The target is UPF0235 protein OA2633_10629 from Alphaproteobacteria.

Target sequence: MKDGLRLFVRVQPRASRAGFDGARAGTDGRIRLAARVRAAPDKGAANTELCALTAKTLGVPKSTVSVIAGATQREKTLLVRSEESIQLLDAVTALLHDPGS

Starting minibinder sequence: QLDEELEKLFQKKFSEIVAKYAKNAEEKKVMEKAGKIFMKLFELIYESISEEILEKMLKVFERYVKRELKKFKKKKKKKKQ

Predicted complex (target, then binder):
């Protein structure tokens, strides 16, 4: 909790391009960032790529991003171990824009 | 589920910002779109939310709204030329 910001994501593996596609309701009705990774859905590869993608997109070091829940599931929780700064919240807000809006 | 008191505080502060900056129906529509994005942010990170983080979110929201209104006004000015 006080160790960083938790982000809820839903991951599509084996995508042709990595990236984020806004936010959508997940299977439980909670809002999740839609993330695409190129990696196969095997245990480590997709999670490693997801953390790297997230770090690059948010402008934080790769080592600050980890999967803390759902490691073997498509619906995952990331932890971003960074101060919850206005800059970080701005970067997360940018991911919530729907494409074409 | 969202904390009811935090949600009420967010909605109150959101309404105050809308009332402060939106001068007409077009600007209100811009702010409604911004509000939907910020409700998604609230729901995305709600398990991390504290009073301190909520204050930062509201500052981010106010800055975001001012930027979006500035962009909107620039677009209307360019269209007239």

Nothing here rests on measurement; every structure and binding effect is predicted.

Round 1 changes the binder from E to P at position 47 and K to A at position 77. E47 forms a salt bridge with target R6, while K77 has no stable contact. The predicted binding call is essentially no change, so the start remains the parent sequence. P47 rests against target F8, suggesting that the salt bridge is dispensable.

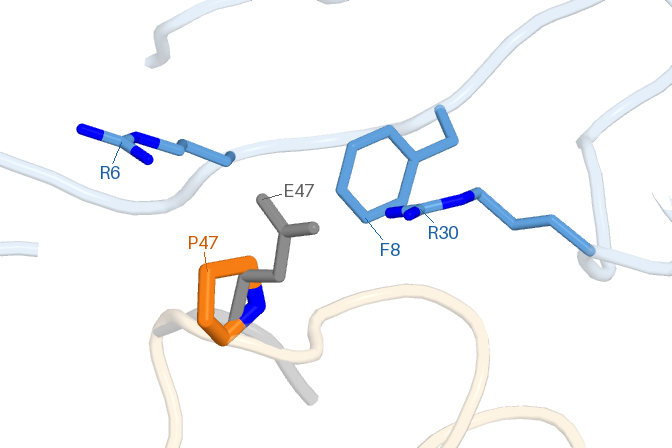
E to P at position 47 beside target R6, F8 and R30, with the old side chain gray, the new one orange and target residues blue. Each close-up shows one of several predicted models, with close polar atoms joined by dashes; the text follows the consensus of the predictions, so the two can differ.

Round 2 changes K to I at position 59, R to K at 63 and K to A at 79. K59 contacts target I86, R63 pairs with target D90, and K79 has no partner. With these in place, predicted binding rises, and all three are kept. I59 still meets target I86, which may prefer a nonpolar neighbor. K63 lacks the salt bridge here, and binder K56 moves its hydrogen bond from target E84 to S85.

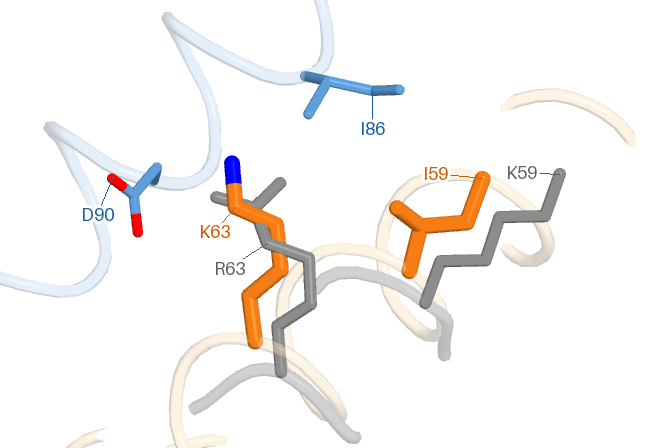
K to I at position 59 and R to K at 63, beside target I86 and D90.

Round 3 examines E to R at position 43, E to N at 47 and K to R at 56. E43 contacts target I31, E47 target F8 and R30, and K56 target S85 and I86. Predicted binding is greatly diminished, and no reliable complex emerges. Added positive charge near the target's arginines may be responsible.

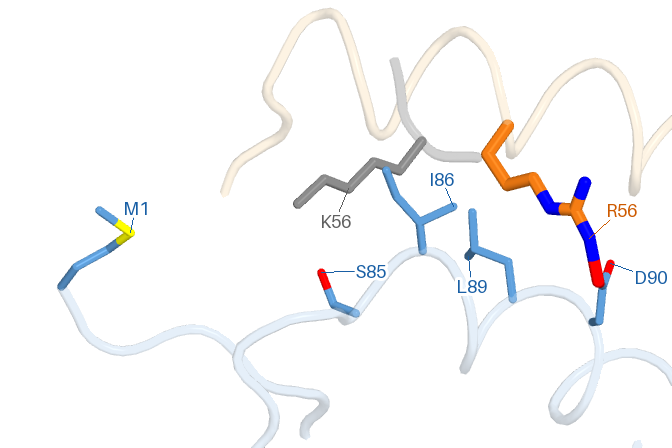
K to R at position 56, beside target S85, I86 and D90.

Round 4 changes I to M at position 37, L to E at 41, E to W at 47 and K to R at 56. I37 touches target L96 and L41 target V92 and L96, with E47 and K56 placed as before. Per the model, the set probably lowers affinity sharply. The binder's placement becomes uncertain, plausibly because E41 brings charge to a hydrophobic patch.

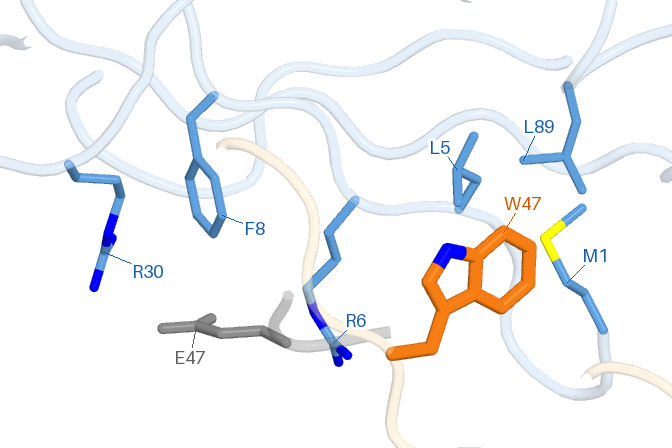
E to W at position 47, overlaid on the parent pose near target R6, F8 and R30.

Round 5 changes I to L at position 53 and M to G at 57, third-helix residues that contact target M1 and L89, respectively. The binder's modelled hold loosens greatly. L53 reaches target L89, which G57 only grazes. Glycine probably leaves a cavity and weakens the helix, though its effect is not isolated.

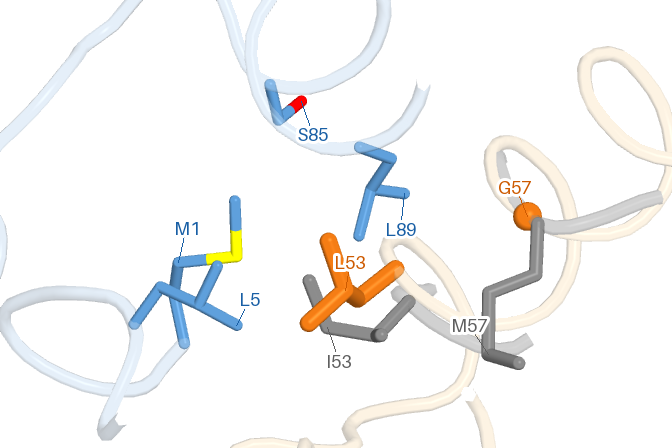
I to L at position 53 and M to G at 57, beside target M1 and L89.

Round 6 changes K to T at position 40, K to E at 56 and Y to W at 64. K40 skims target A23, I31 and L96, K56 contacts target S85 and I86, and Y64 touches target T93 and hydrogen-bonds to H97. With these engineered in, the target is expected to find the binder a tighter partner, and this becomes the parent sequence. T40 settles against target L96, and E56 keeps its predecessor's contacts. W64 covers target T93, A94 and H97 and hydrogen-bonds to D90, which loses its salt bridge to binder R67. The broad indole ring and its NH donor may explain part of the gain.

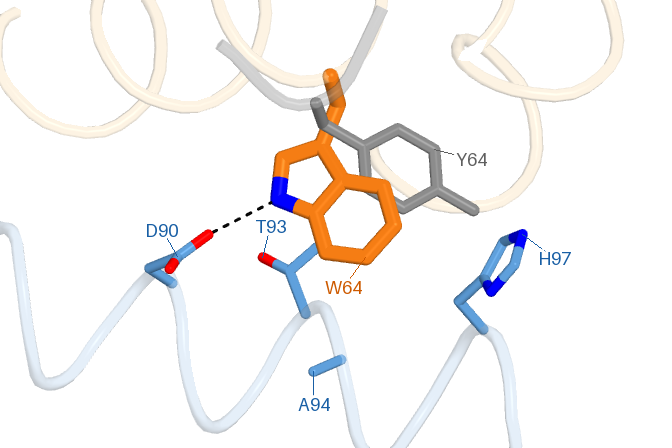
Y to W at position 64, beside target D90, T93, A94 and H97.

Round 7 changes K to T at position 33, W to K at 64 and E to T at 68. K33 grazes target H97, E68 hydrogen-bonds to it, and W64 has the contacts just described. The predicted binding call is a loss. None of the replacements holds a contact, and a salt bridge that binder K63 makes to target D90 in the parent disappears. Removing the ring is a likely contributor.

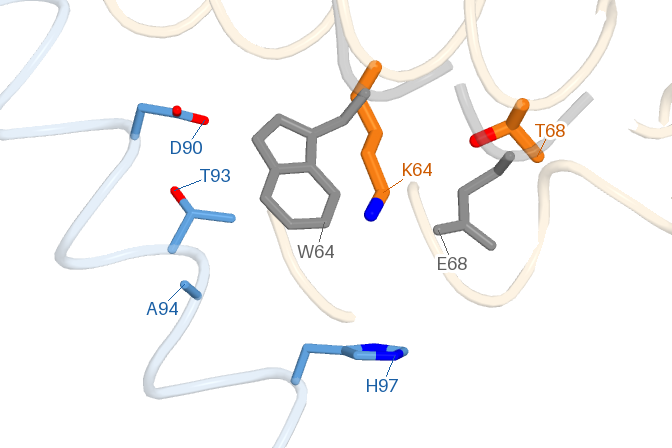
W to K at position 64 and E to T at 68, beside target D90, T93, A94 and H97.

Round 8 changes A to L at position 34, which has no stable contact, and E to D at 68, which hydrogen-bonds to target H97. With both in place, computed binding rises, and the pair is carried forward. D68 keeps the bond and L34 brushes the same histidine, perhaps enclosing it better, although binder E47 loses its salt bridge to target R30.

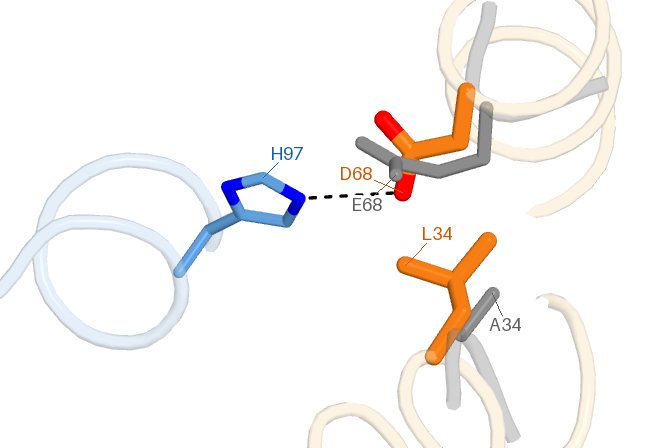
A to L at position 34 and E to D at 68, beside target H97.

Round 9 examines F to H at position 38, L to W at 44 and E to I at 52. F38 contacts target T93, L44 nestles among target L7, F8, R32 and L33, and E52 skims target M1. Predicted binding is strongly diminished, with no dependable binding mode. Tryptophan may be too large for the site on the target's strands.

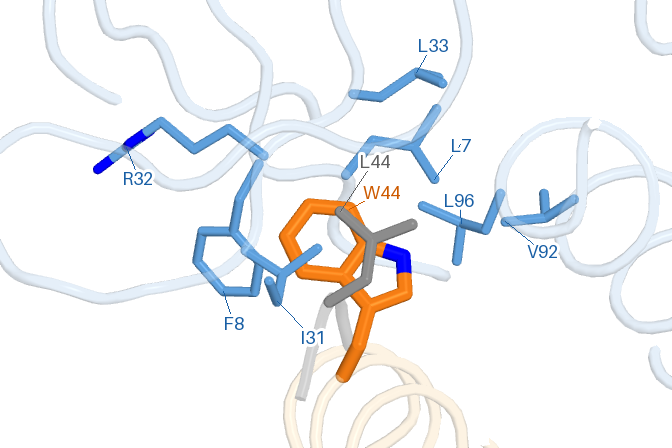
L to W at position 44, beside target L7, F8, R32 and L33.

Round 10 changes L to K at position 41, E to Q at 43, L to Y at 44 and K to G at 63. L41 contacts target V92 and L96, E43 target I31, L44 the strand site and K63 target D90. Per the model, these probably lower affinity steeply. The complex is poorly defined, and buried charge at 41, bulk at 44 and a helix glycine could each contribute.

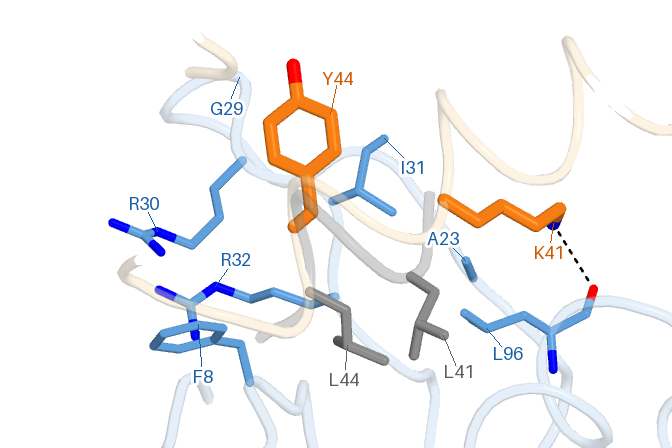
L to Y at position 44 and L to K at 41, beside target F8, I31 and L96.

Round 11 changes L to N at position 34, S to W at 48 and W to L at 64. L34 brushes target H97, S48 touches target L5 and hydrogen-bonds to the R6 backbone, and W64 contacts target D90, T93, A94 and H97. The predicted hold loosens. N34 still grazes target H97, W48 leans on target R6 without the bond, and L64 retains only target H97. Lost hydrogen bonds and thinner packing probably both matter.

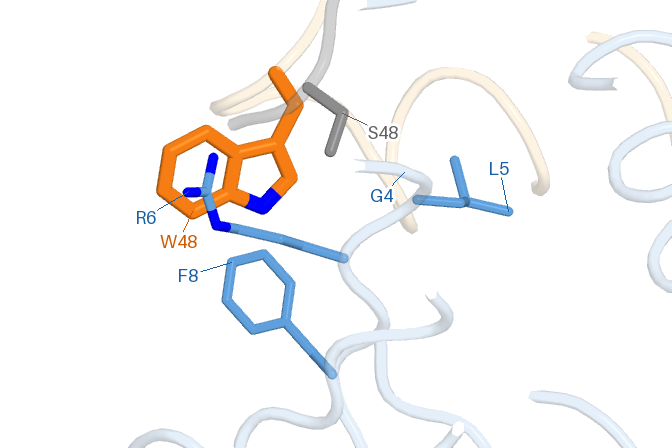
S to W at position 48, beside target L5, R6 and F8.

Round 12 changes F to L at position 38, L to W at 44 and E to D at 47. The old residues contact target T93, the strand site and target F8, respectively. The target is expected to find this binder a far looser partner. No trustworthy placement results, again consistent with crowding at position 44.

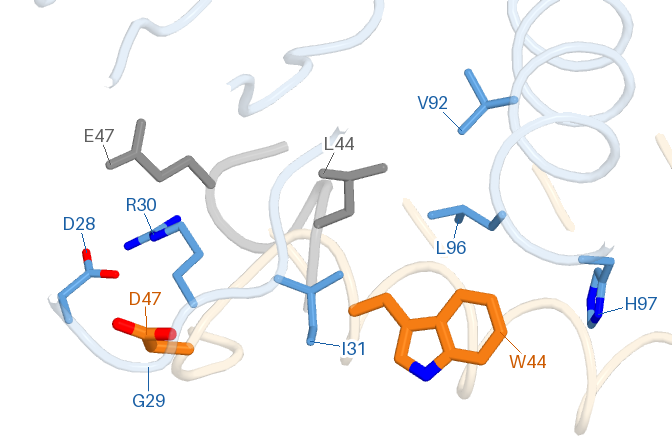
L to W at position 44 and E to D at 47, beside target R30, I31 and L96.

Round 13 changes I to E at position 45, which contacts target L5, and V to H at 60, which contacts target I86, L89 and D90. The predicted binding call is a large loss. The binder finds no clear seat, probably because polar side chains suit these mostly hydrophobic sites poorly.

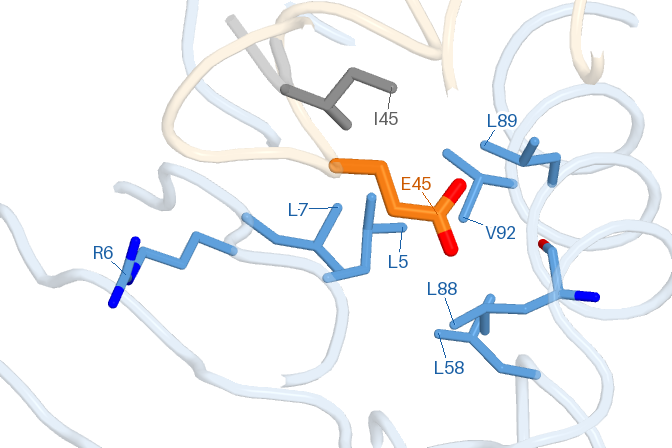
I to E at position 45, overlaid on the parent pose near target L5, L7 and L89.

Round 14 changes F to Y at position 38, E to R at 47 and E to D at 52. F38 contacts target T93, E47 lies against target F8, and E52 skims target M1. With these in place, predicted binding falls sharply. Y38 adds a hydrogen bond to target T93, R47 adds a backbone hydrogen bond to target R6, and D52 has no partner. These contacts do not explain the drop.

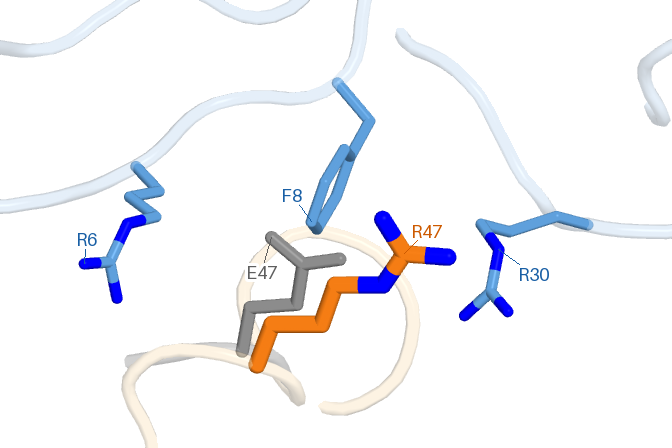
E to R at position 47, beside target R6, F8 and R30.

Round 15 examines F to M at position 38, Y to R at 46, S to T at 50 and V to A at 65. F38 contacts target T93 and Y46 target F8 and R30, while S50, in a loop, and V65 lack stable contacts. Predicted binding is enhanced, and all four enter the parent sequence. M38 and R46 only graze target T93 and F8, respectively, but binder L44 gains a backbone-to-backbone hydrogen bond with target F8, and binder V60 moves from target I86 to T93. The set may let the helices seat more favorably.

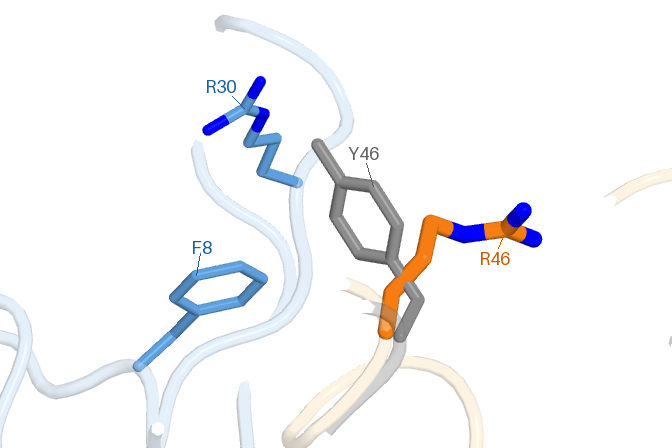
Y to R at position 46, beside target F8 and R30.

Round 16 changes I to Q at position 37, I to V at 59, K to R at 63 and D to H at 68. I37 contacts target L96 and H97, I59 skims target I86, K63 pairs with target D90, and D68 hydrogen-bonds to target H97. Per the model, the set probably lowers affinity. V59 rests on target I86, but the other replacements make only glancing contact, and binder L44 loses its backbone bond. A weaker grip on the target's last helix is a plausible cause.

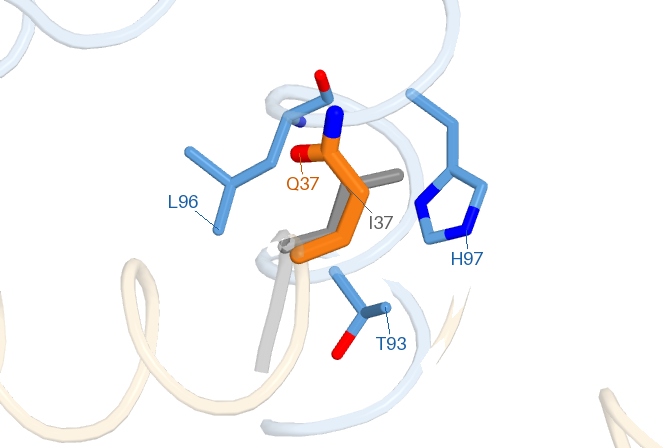
I to Q at position 37, beside target T93, L96 and H97.

Round 17 changes K to E at position 8, A to P at 25 and R to E at 67, none of which steadily contacts the target. The predicted hold is essentially unchanged, and the parent sequence stays. The replacements also lack contacts, which likely explains the result.

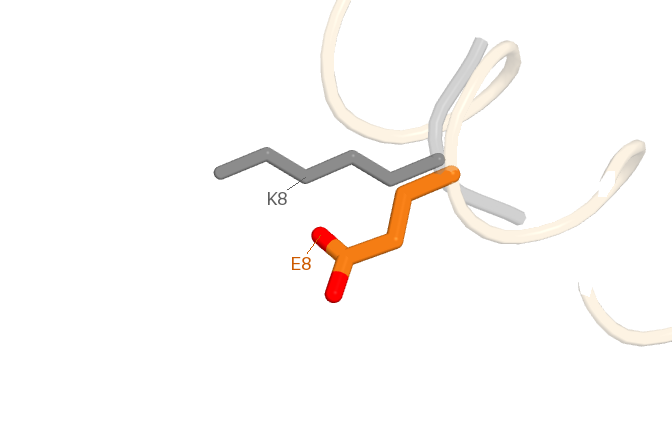
K to E at position 8, with no target residue close enough to draw.

The best design comes from round 15 and combines the changes of rounds 2, 6, 8 and 15. It is predicted to bind far better than the start, through a confidently modelled interface.

Final sequence: QLDEELEKLFQKKFSEIVAKYAKNAEEKKVMEKLGKIMMTLFELIRESITEEILEEMLIVFEKWAKRDLKKFKKKKKKAKQ

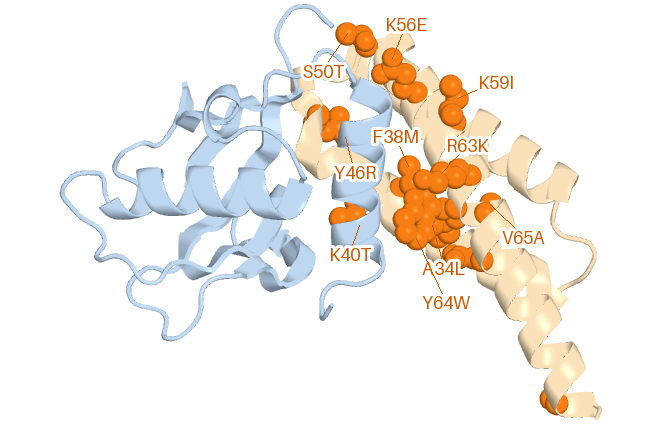
The final complex, with the target pale blue, the binder pale orange and side chains that differ from the start as orange spheres.

The predictions favor a hydrophobic face spread over two binder helices. On the second helix, aliphatic I37, L41 and I45 meet target L96, V92 and L5, respectively. L44 fits among target A23, I31, R32, L33 and L96 and bonds to the F8 backbone, while small, polar S48 bonds to the backbone of target R6. On the third helix, nonpolar M57 and V60 cover target L89, and a large aromatic, W64, spans target T93, A94 and H97. Polar partners complete the interface: binder E56 for target S85, K63 for target D90 and D68 for target H97.

The predictions disfavor charge at binder positions 41 and 45, bulky rings at 44 and 48, glycine at 57, polar residues at 37 and 60, and lysine or leucine at 64. Position 47 tolerates proline, though its other replacements all occur in much weaker predicted binders. Because every round combines changes, each single-position preference remains an inference.